# F-type ATPase subunit delta: a minibinder, mutation by mutation

One tryptophan gives this site its character: a broad aromatic side chain on a target helix, with apolar residues nearby. The target is the F-type ATPase subunit delta from a member of the Microgenomates group, and the sequence shown may be one domain of it. In bacteria, this subunit helps join the enzyme's catalytic head to its membrane-embedded part.

Target: MDILSTILTNTYTIQDLRRRVRLLKSHLENIYFGHHREELSPEDSSWISSLSDSFVSEFNKDNIHALFNSLEDQIKKLNPLVIYLAFEPGQEQIEQIGFWVKKNLTQPKVFEIKIDPALLGGAALVNGGVYKDYSLRSKIGEQGETILAEFKKYIR

Starting minibinder: MDLIIRVIINLAVFLLRLVRRDPEYLEFALFFSGFGPDRFRFRILGHDIYIRLYSPDIVDVEVRGSVFRVDMSGDDPVIREIRRRRR

The tryptophan is the target's Trp100. In the starting design, Phe31 and Phe32 on the binder's second helix pack against it. Phe32 also reaches the target's Ile83, Ile97, Ala123 and Leu125. The first helix lies along another stretch of the target, from Leu136 to Tyr154, and Tyr25 and Phe28 meet the target's Tyr134.

Every structure and every change in binding described here is computed by a structure prediction model; nothing has been measured at the bench. Each variant is compared with the reference, the best design so far, which at first is the starting minibinder.

## p.Phe31Leu

Phe31, on helix 2, packs on the target's Trp100. The mutation swaps an aromatic ring for a smaller, branched apolar side chain. It is predicted to be tolerated, with binding about level, so the reference stays as it is. The model does not place Leu31 reliably enough to read its contacts. A likely reason for the small effect is that leucine is still apolar.

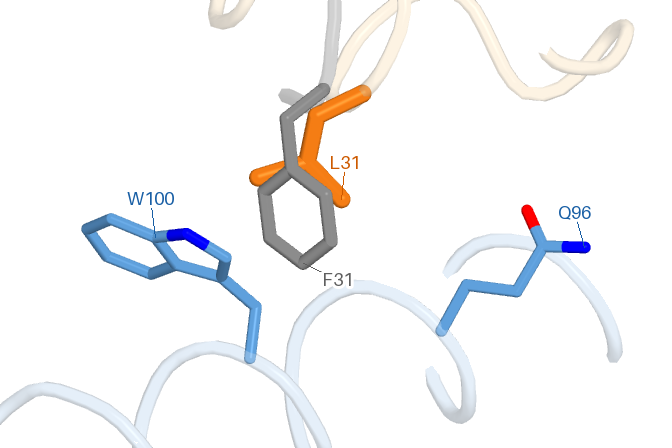
p.Phe31Leu, with the old side chain in gray, the new one in orange and the target's Gln96 and Trp100 in blue. Here and below, any dashes link polar atoms that lie close in one sampled model; some don't hold up in repeat predictions, and the text doesn't count them.

## p.Tyr25Met + p.Ser33Tyr + p.Phe42Tyr

Tyr25 (helix 2) packs on the target's Tyr134, Ser135, Leu136 and Lys139, and its side chain hydrogen-bonds to the backbone of Leu136. Ser33, at the end of the same helix, hydrogen-bonds to the backbone of Gly122 through its side chain and to Gln93 through its own backbone. Phe42, on strand 1, packs on Leu136.

Predicted binding is weaker, and none of the three mutations is kept. The new side chains have no dependable placement, so the cause stays open. One plausible factor is that methionine cannot replace tyrosine's hydrogen bond.

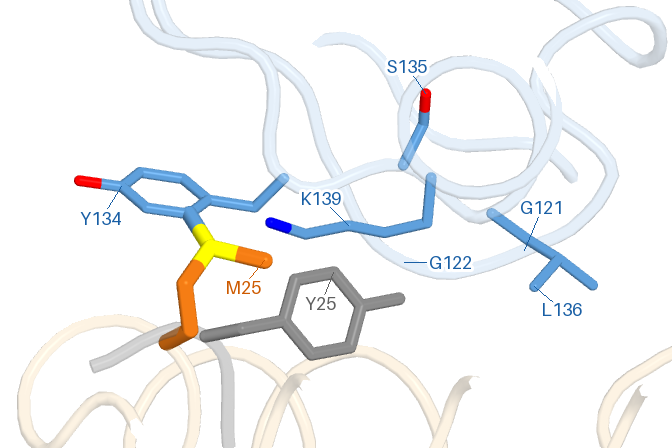
p.Tyr25Met beside the target's Gly121, Gly122, Tyr134, Ser135, Leu136 and Lys139.

## p.Phe28Met

Phe28, on helix 2, packs on the target's Tyr134. Methionine replaces the rigid ring with a long, flexible, still apolar chain.

This single mutation is predicted to boost binding by a large margin, and Met28 enters the reference. Met28 keeps Tyr134 and also packs on Trp100, probably because its flexible chain can settle against both aromatic residues. Elsewhere, Tyr25 gains a side-chain hydrogen bond to the backbone of Ser135, while Arg43 gives up its packing on Leu120.

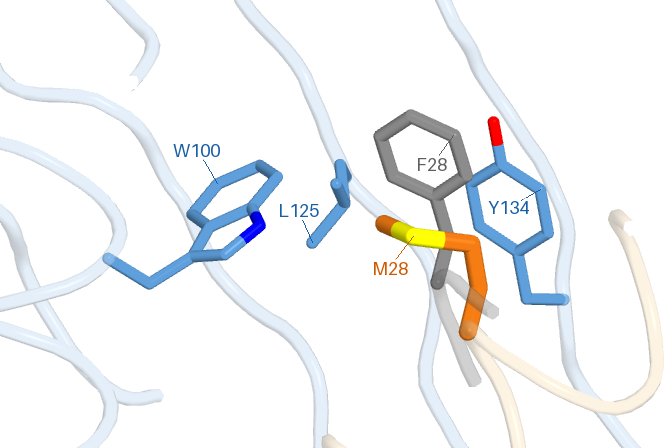
p.Phe28Met beside the target's Trp100, Leu125 and Tyr134.

## p.Phe14Val + p.Ala29Phe

One mutation shrinks a side chain and the other enlarges one. Phe14 (helix 1) packs on the target's Thr146 and Ile147. Ala29 (helix 2) makes only marginal contact with Gly122 and Tyr134.

Predicted affinity is clearly higher, and both mutations are carried forward. Val14 now packs on Ile147, Glu150 and Tyr154, and Phe29 covers Gly121, Gly122 and Leu136. Phe32 adds Leu85 but leaves Trp100, and Arg17 and the backbone of Asp75 each hydrogen-bond to Tyr154. The larger apolar surface at position 29 may help, but the pair was not separated, so neither mutation can claim the gain.

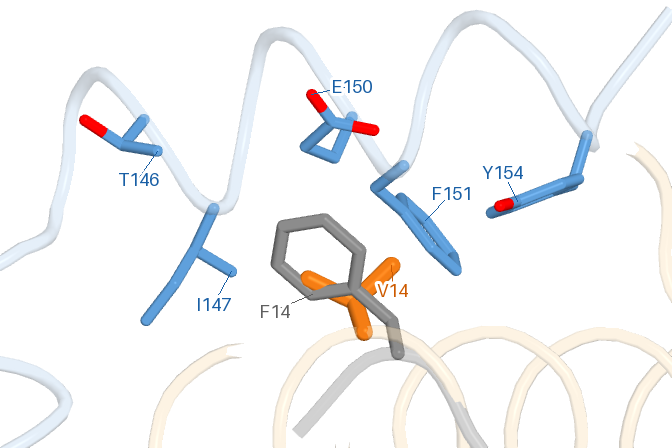
p.Phe14Val beside the target's Thr146, Ile147, Glu150, Phe151 and Tyr154.

## p.Tyr25Phe + p.Phe32Ile

Tyr25 packs on the target's Tyr134 and Lys139 and hydrogen-bonds through its side chain to the backbone of Ser135. Phe32 packs on Ile83, Leu85, Ile97, Ala123 and Leu125, and its backbone hydrogen-bonds to Gln93.

The double mutation is predicted to diminish binding, so the reference keeps Tyr25 and Phe32. Phe25 still packs on Tyr134, Ser135 and Lys139 but has no hydroxyl with which to hydrogen-bond. Ile32 touches Trp100, Ile97 and Ala123, losing Ile83, Leu85, Leu125 and the bond to Gln93. The likely reason is this combined loss, though the shares of the two mutations are unknown.

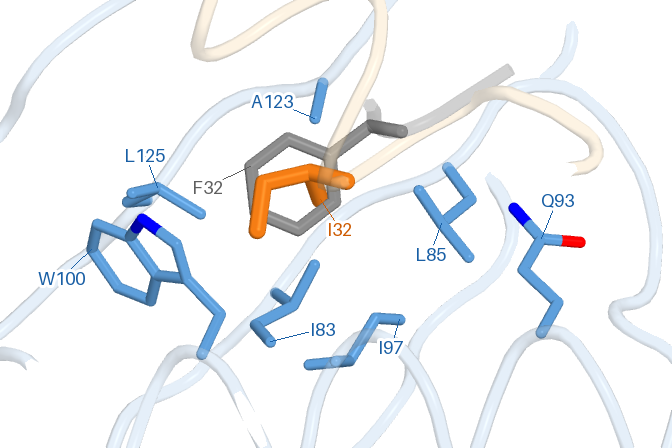
p.Phe32Ile beside the target's Ile83, Leu85, Gln93, Ile97, Trp100, Ala123 and Leu125.

## p.Val7Ile

Val7, near the start of helix 1, packs on the target's Phe151. Isoleucine is one carbon larger and just as apolar.

Predicted binding is essentially unchanged, and Val7 stays in the reference. Ile7 makes only slight contact with Phe151, while Val14 picks up Phe151 and Leu18 picks up Thr146. So conservative a swap would be expected to matter little.

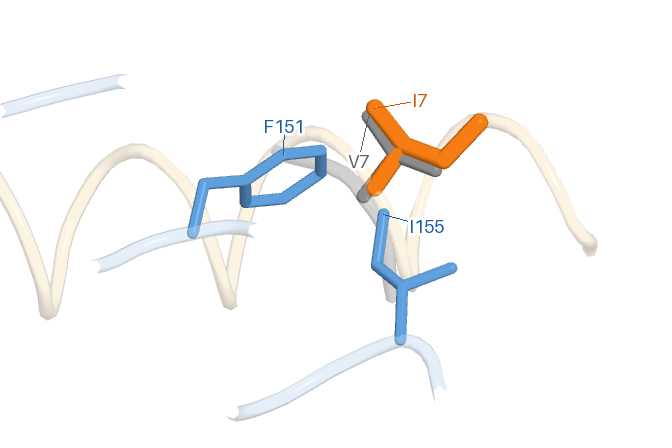
p.Val7Ile beside the target's Phe151 and Ile155.

## p.Leu15Ile

Leu15, on helix 1, packs on the target's Leu136 and Ile147. Its replacement has the same atoms, branched differently.

The mutation is predicted to be tolerated, with no real change, and the reference keeps leucine. Ile15 holds on to Leu136 but loses Ile147. The similar size and polarity of the two side chains probably explain the level result.

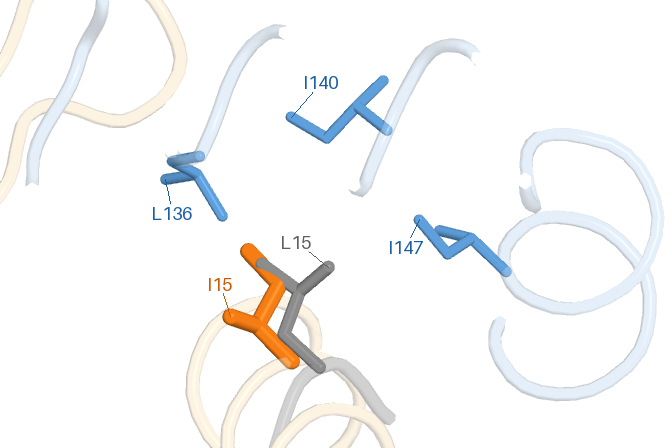
p.Leu15Ile beside the target's Leu136, Ile140 and Ile147.

## p.Leu18Lys + p.Phe31Lys + p.Pro77Ser

Two of these mutations bring a positive charge to apolar positions. Leu18 (helix 1) packs on the target's Gln143 and Ile147, Phe31 on Ile97 and Trp100, and the loop residue Pro77 on Tyr154.

Predicted binding is weaker, and the reference is unchanged. Lys18 forms a salt bridge with Glu142 and packs on it and Gln143, but Ile147 is lost. Lys31 keeps Trp100 without Ile97, and Ser77 has no lasting contact. The new salt bridge seems not to repay the lost apolar contact, though no single mutation can be blamed.

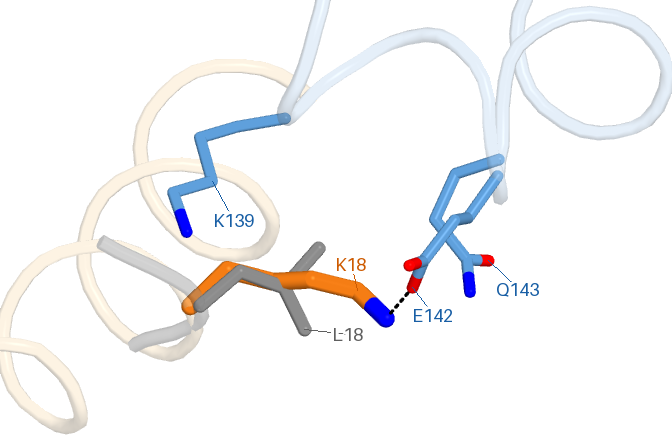
p.Leu18Lys beside the target's Lys139, Glu142 and Gln143, with the old binder laid onto the new pose.

## p.Asp75Gln

Asp75 sits in a loop, where its backbone hydrogen-bonds to the target's Tyr154. The mutation removes a negative charge.

Predicted affinity is about the same, and Asp75 remains in the reference. Gln75 makes the same backbone hydrogen bond. Since that contact does not use the side chain, an even result is unsurprising.

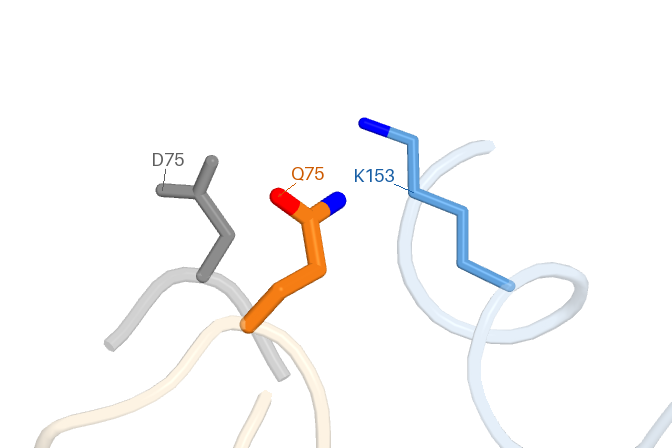
p.Asp75Gln beside the target's Lys153.

## p.Phe32Tyr + p.Phe42Glu + p.Asp75Tyr

Phe32 lies against the target's Ile83, Leu85, Ile97, Ala123 and Leu125, with its backbone bonded to Gln93. Phe42 packs on Leu136, and Asp75 hydrogen-bonds to Tyr154 through its backbone.

The combination is predicted to be severely damaging, and nothing is carried forward. Yet Tyr32 keeps every contact of Phe32, Glu42 still packs on Leu136, and Tyr75 trades Tyr154 for packing and a hydrogen bond with Lys153. The contacts therefore do not explain the drop. Added polarity, from a hydroxyl at 32 and a charge at 42, is one possible cause.

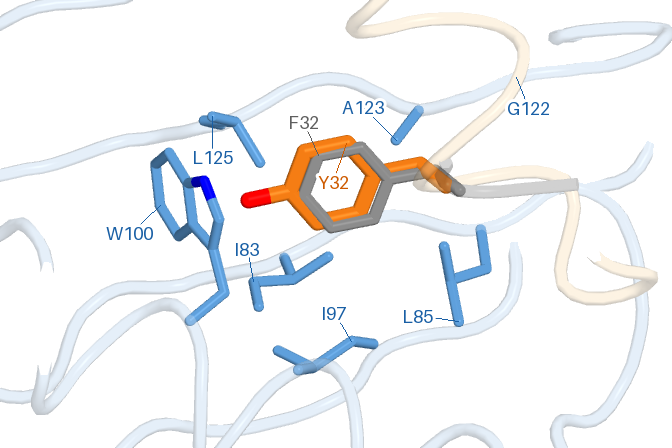
p.Phe32Tyr beside the target's Ile83, Leu85, Ile97, Trp100, Gly122, Ala123 and Leu125.

## p.Asp75Pro

Asp75 again offers its backbone hydrogen bond to the target's Tyr154. Proline brings a rigid ring and no charge.

The mutation is predicted to be tolerated, neither helping nor hurting, and aspartate stays. Pro75 loses the hydrogen bond and only grazes Tyr154, which suggests that this bond contributes little.

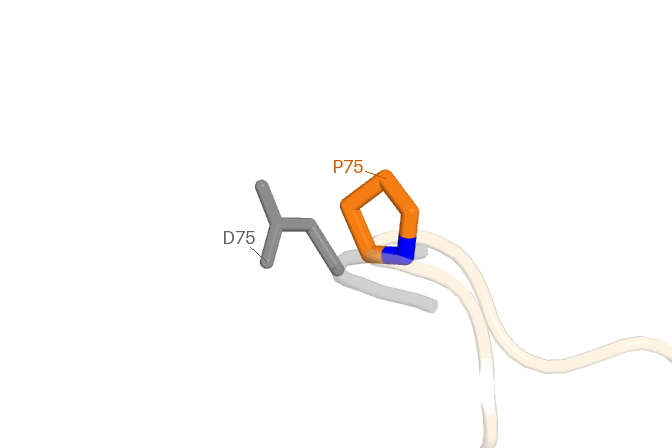
p.Asp75Pro, with no target residue close enough to be drawn.

## p.Val7Ile + p.Leu18Val + p.Phe31Leu

Val7 packs on the target's Phe151, Leu18 on Gln143 and Ile147, and Phe31 on Ile97 and Trp100. All three replacements are apolar.

Together they are predicted to be advantageous, by a plain margin, and all three join the reference. Ile7 keeps Phe151, Val18 adds Lys139, and Leu31 adds Gln96. Phe32 also reaches Gly122, the Ser33 side chain hydrogen-bonds to that glycine's backbone, and the Tyr25 side chain bonds to the backbone of Leu136. Better-fitting apolar shapes are a reasonable guess. p.Val7Ile and p.Phe31Leu each made no difference alone in earlier references, but p.Leu18Val was never tested alone, so the credit stays shared.

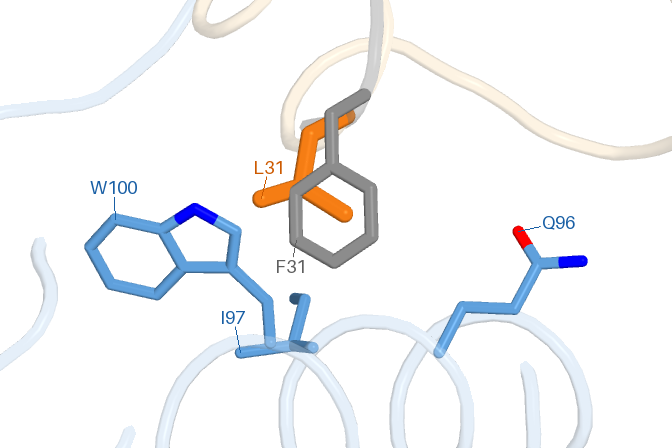
p.Phe31Leu beside the target's Gln96, Ile97 and Trp100.

## p.Glu24Gln + p.Leu31Phe + p.Phe32Ile

Glu24 barely meets the target's Tyr134. Leu31 packs on Gln96, Ile97 and Trp100, while Phe32 covers Ile83, Leu85, Ile97, Gly122, Ala123 and Leu125, with its backbone bonded to Gln93.

Predicted binding is weaker, and the reference holds. Phe31 keeps only Trp100. Ile32 gains Trp100 but loses Ile83, Leu85, Ile97, Gly122 and the Gln93 bond, and Gln24 has no steady contact. Tyr25 also loses its side-chain bond to the backbone of Leu136. Isoleucine's smaller size probably contributes, although the mutations were not separated.

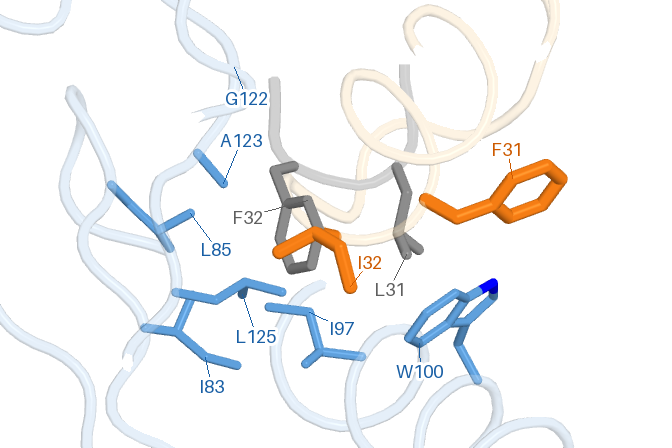
p.Phe32Ile and p.Leu31Phe beside the target's Ile83, Leu85, Ile97, Trp100, Gly122, Ala123 and Leu125.

## p.Leu15Pro + p.Tyr25Arg + p.Gly34Leu

Leu15 packs on the target's Leu136, Ile140 and Ile147. Tyr25 packs on Tyr134, Ser135 and Lys139, and its side chain hydrogen-bonds to the backbones of Ser135 and Leu136. Gly34, in the loop after helix 2, uses its backbone to bond to Gln93.

Predicted affinity is far lower, and all three mutations are dropped. None of the new residues can be placed with confidence. Proline fits poorly inside a helix, which may be part of the cause.

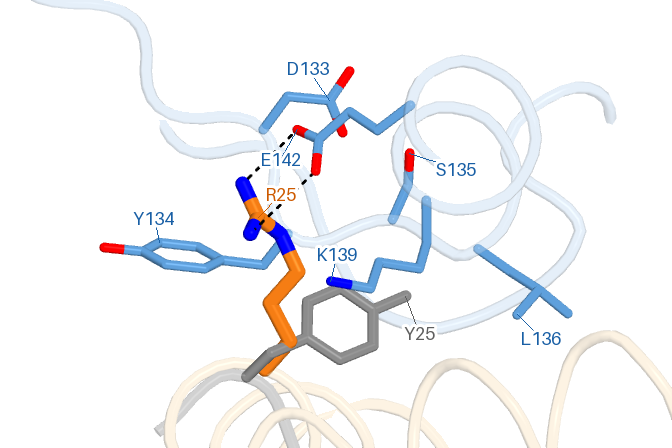
p.Tyr25Arg beside the target's Asp133, Tyr134, Ser135, Leu136, Lys139 and Glu142.

## p.Val18Lys + p.Glu24Met + p.Asp75Tyr

Val18 packs on the target's Lys139, Gln143 and Ile147. Glu24 has slight contact with Tyr134, and Asp75 makes its backbone bond to Tyr154.

The set is predicted to be highly damaging, and the reference does not move. Lys18 retains only Gln143, while Met24 and Tyr75 find no stable partner. Val14 loses Ile147 and Tyr154, and Leu15 loses Ile147. New contacts, including a hydrogen bond from Asn10 to Tyr154, do not compensate. A charged lysine is probably a poor substitute for an apolar side chain here, but the other mutations may matter too.

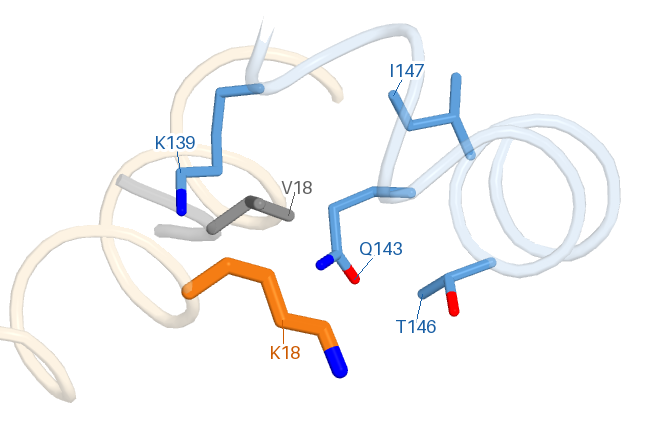
p.Val18Lys beside the target's Lys139, Gln143, Thr146 and Ile147.

## p.Phe32Ala + p.Gly34Arg + p.Asp76Val

Phe32 covers the same apolar patch as before, from the target's Ile83 to Leu125, and both it and Gly34 hydrogen-bond to Gln93 through their backbones. Asp76 scarcely contacts Tyr154.

Predicted binding is much weaker, and the reference is retained. No reliable placement emerges for the new residues. Alanine is probably too small to cover what phenylalanine covers, though arginine at 34 could also contribute.

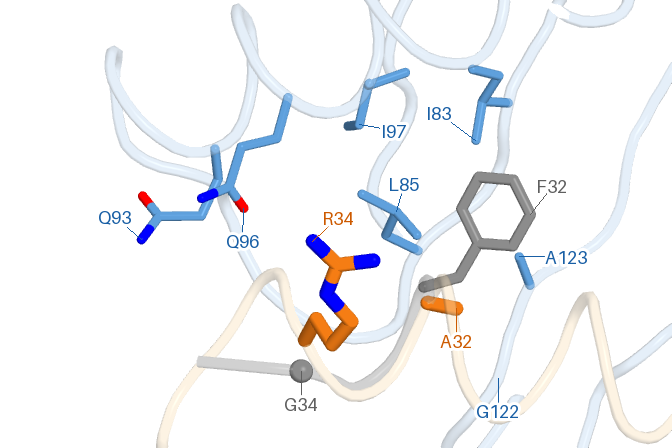
p.Phe32Ala and p.Gly34Arg beside the target's Ile83, Leu85, Gln93, Gln96, Ile97, Gly122 and Ala123.

## p.Val14Lys + p.Arg21Ser + p.Tyr25Trp

Val14 packs on the target's Ile147, Glu150, Phe151 and Tyr154. Arg21 has a marginal contact with Thr146. Tyr25 packs on Tyr134, Ser135 and Lys139 and hydrogen-bonds through its side chain to the backbones of Ser135 and Leu136.

The variant is predicted to diminish binding, so the reference keeps all three original residues. Lys14 forms a salt bridge with Glu150 but loses its other partners. Trp25 still packs on Tyr134 and Lys139 without either hydrogen bond, and Ser21 touches nothing steadily. The salt bridge apparently does not make up for these losses.

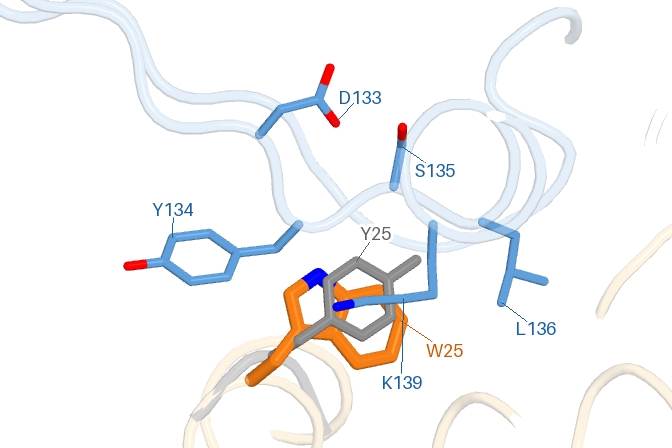
p.Tyr25Trp beside the target's Asp133, Tyr134, Ser135, Leu136 and Lys139.

## p.Arg6Ala + p.Ile44Leu + p.Phe68Tyr

None of these residues has a steady contact with the target: Arg6 is on helix 1, Ile44 on strand 1 and Phe68 on strand 4.

Predicted affinity is nevertheless higher, by a plain margin, and all three mutations enter the reference. The new residues do not touch the target either. Arg43 gains packing on Pro117, while Val18 loses Lys139 and Phe29 loses Gly122. These small shifts do not explain the gain, and the three mutations cannot be told apart.

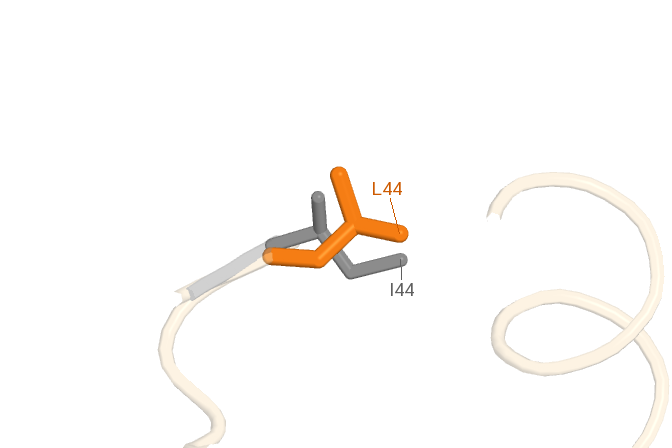
p.Ile44Leu, with no target residue close enough to be drawn.

## The final design

The last reference is the best design overall. It carries p.Arg6Ala, p.Val7Ile, p.Phe14Val, p.Leu18Val, p.Phe28Met, p.Ala29Phe, p.Phe31Leu, p.Ile44Leu and p.Phe68Tyr. Its predicted binding is far stronger than the starting design's, and the model is confident of the interface.

Final minibinder: MDLIIAIIINLAVVLLRVVRRDPEYLEMFLLFSGFGPDRFRFRLLGHDIYIRLYSPDIVDVEVRGSVYRVDMSGDDPVIREIRRRRR

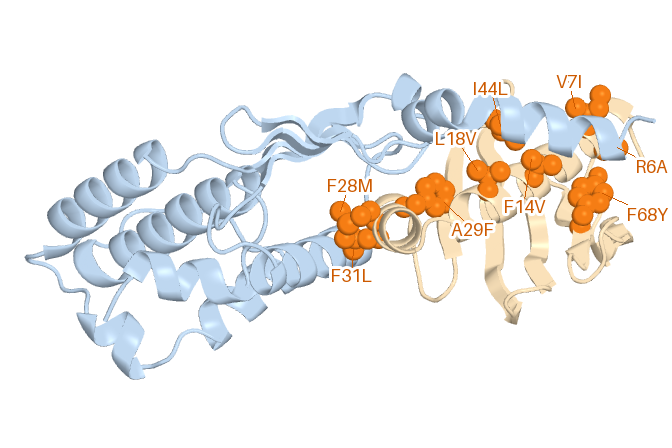
The whole final complex, with the target in pale blue, the binder in pale orange and the side chains that differ from the start as orange spheres.

## What this target wants from a binder

The predictions favor an apolar helix 2 facing Trp100 and its neighbors. Position 28 gives the clearest lesson, because methionine was tested there alone and brought a large gain. Position 31 accepts leucine or phenylalanine; the one variant with lysine there is weaker, though it carried other mutations. At position 32, phenylalanine is the safest choice: isoleucine, tyrosine and alanine all appear in weaker variants, though never alone.

Position 25 favors tyrosine, which combines packing with side-chain hydrogen bonds to the target's backbone at Ser135 and Leu136. Methionine, phenylalanine, arginine and tryptophan all coincide with weaker predicted binding, again always in company.

On helix 1, positions 7, 14, 15 and 18 suit modest apolar side chains against the stretch from Leu136 to Tyr154. Swaps between valine, leucine and isoleucine cost little where tested alone, at 7 and 15. Lysine at 14 or 18 is best avoided: it can gain a salt bridge with Glu150 or Glu142, yet every variant containing it is weaker.

Proline within helix 1 and bulky residues at Gly34 are also unpromising, though untested alone. Position 75 is more forgiving, since glutamine and proline each leave predicted binding level. Finally, the gain from mutations at 6, 44 and 68 is a reminder that residues away from the interface can matter for reasons the contacts do not show.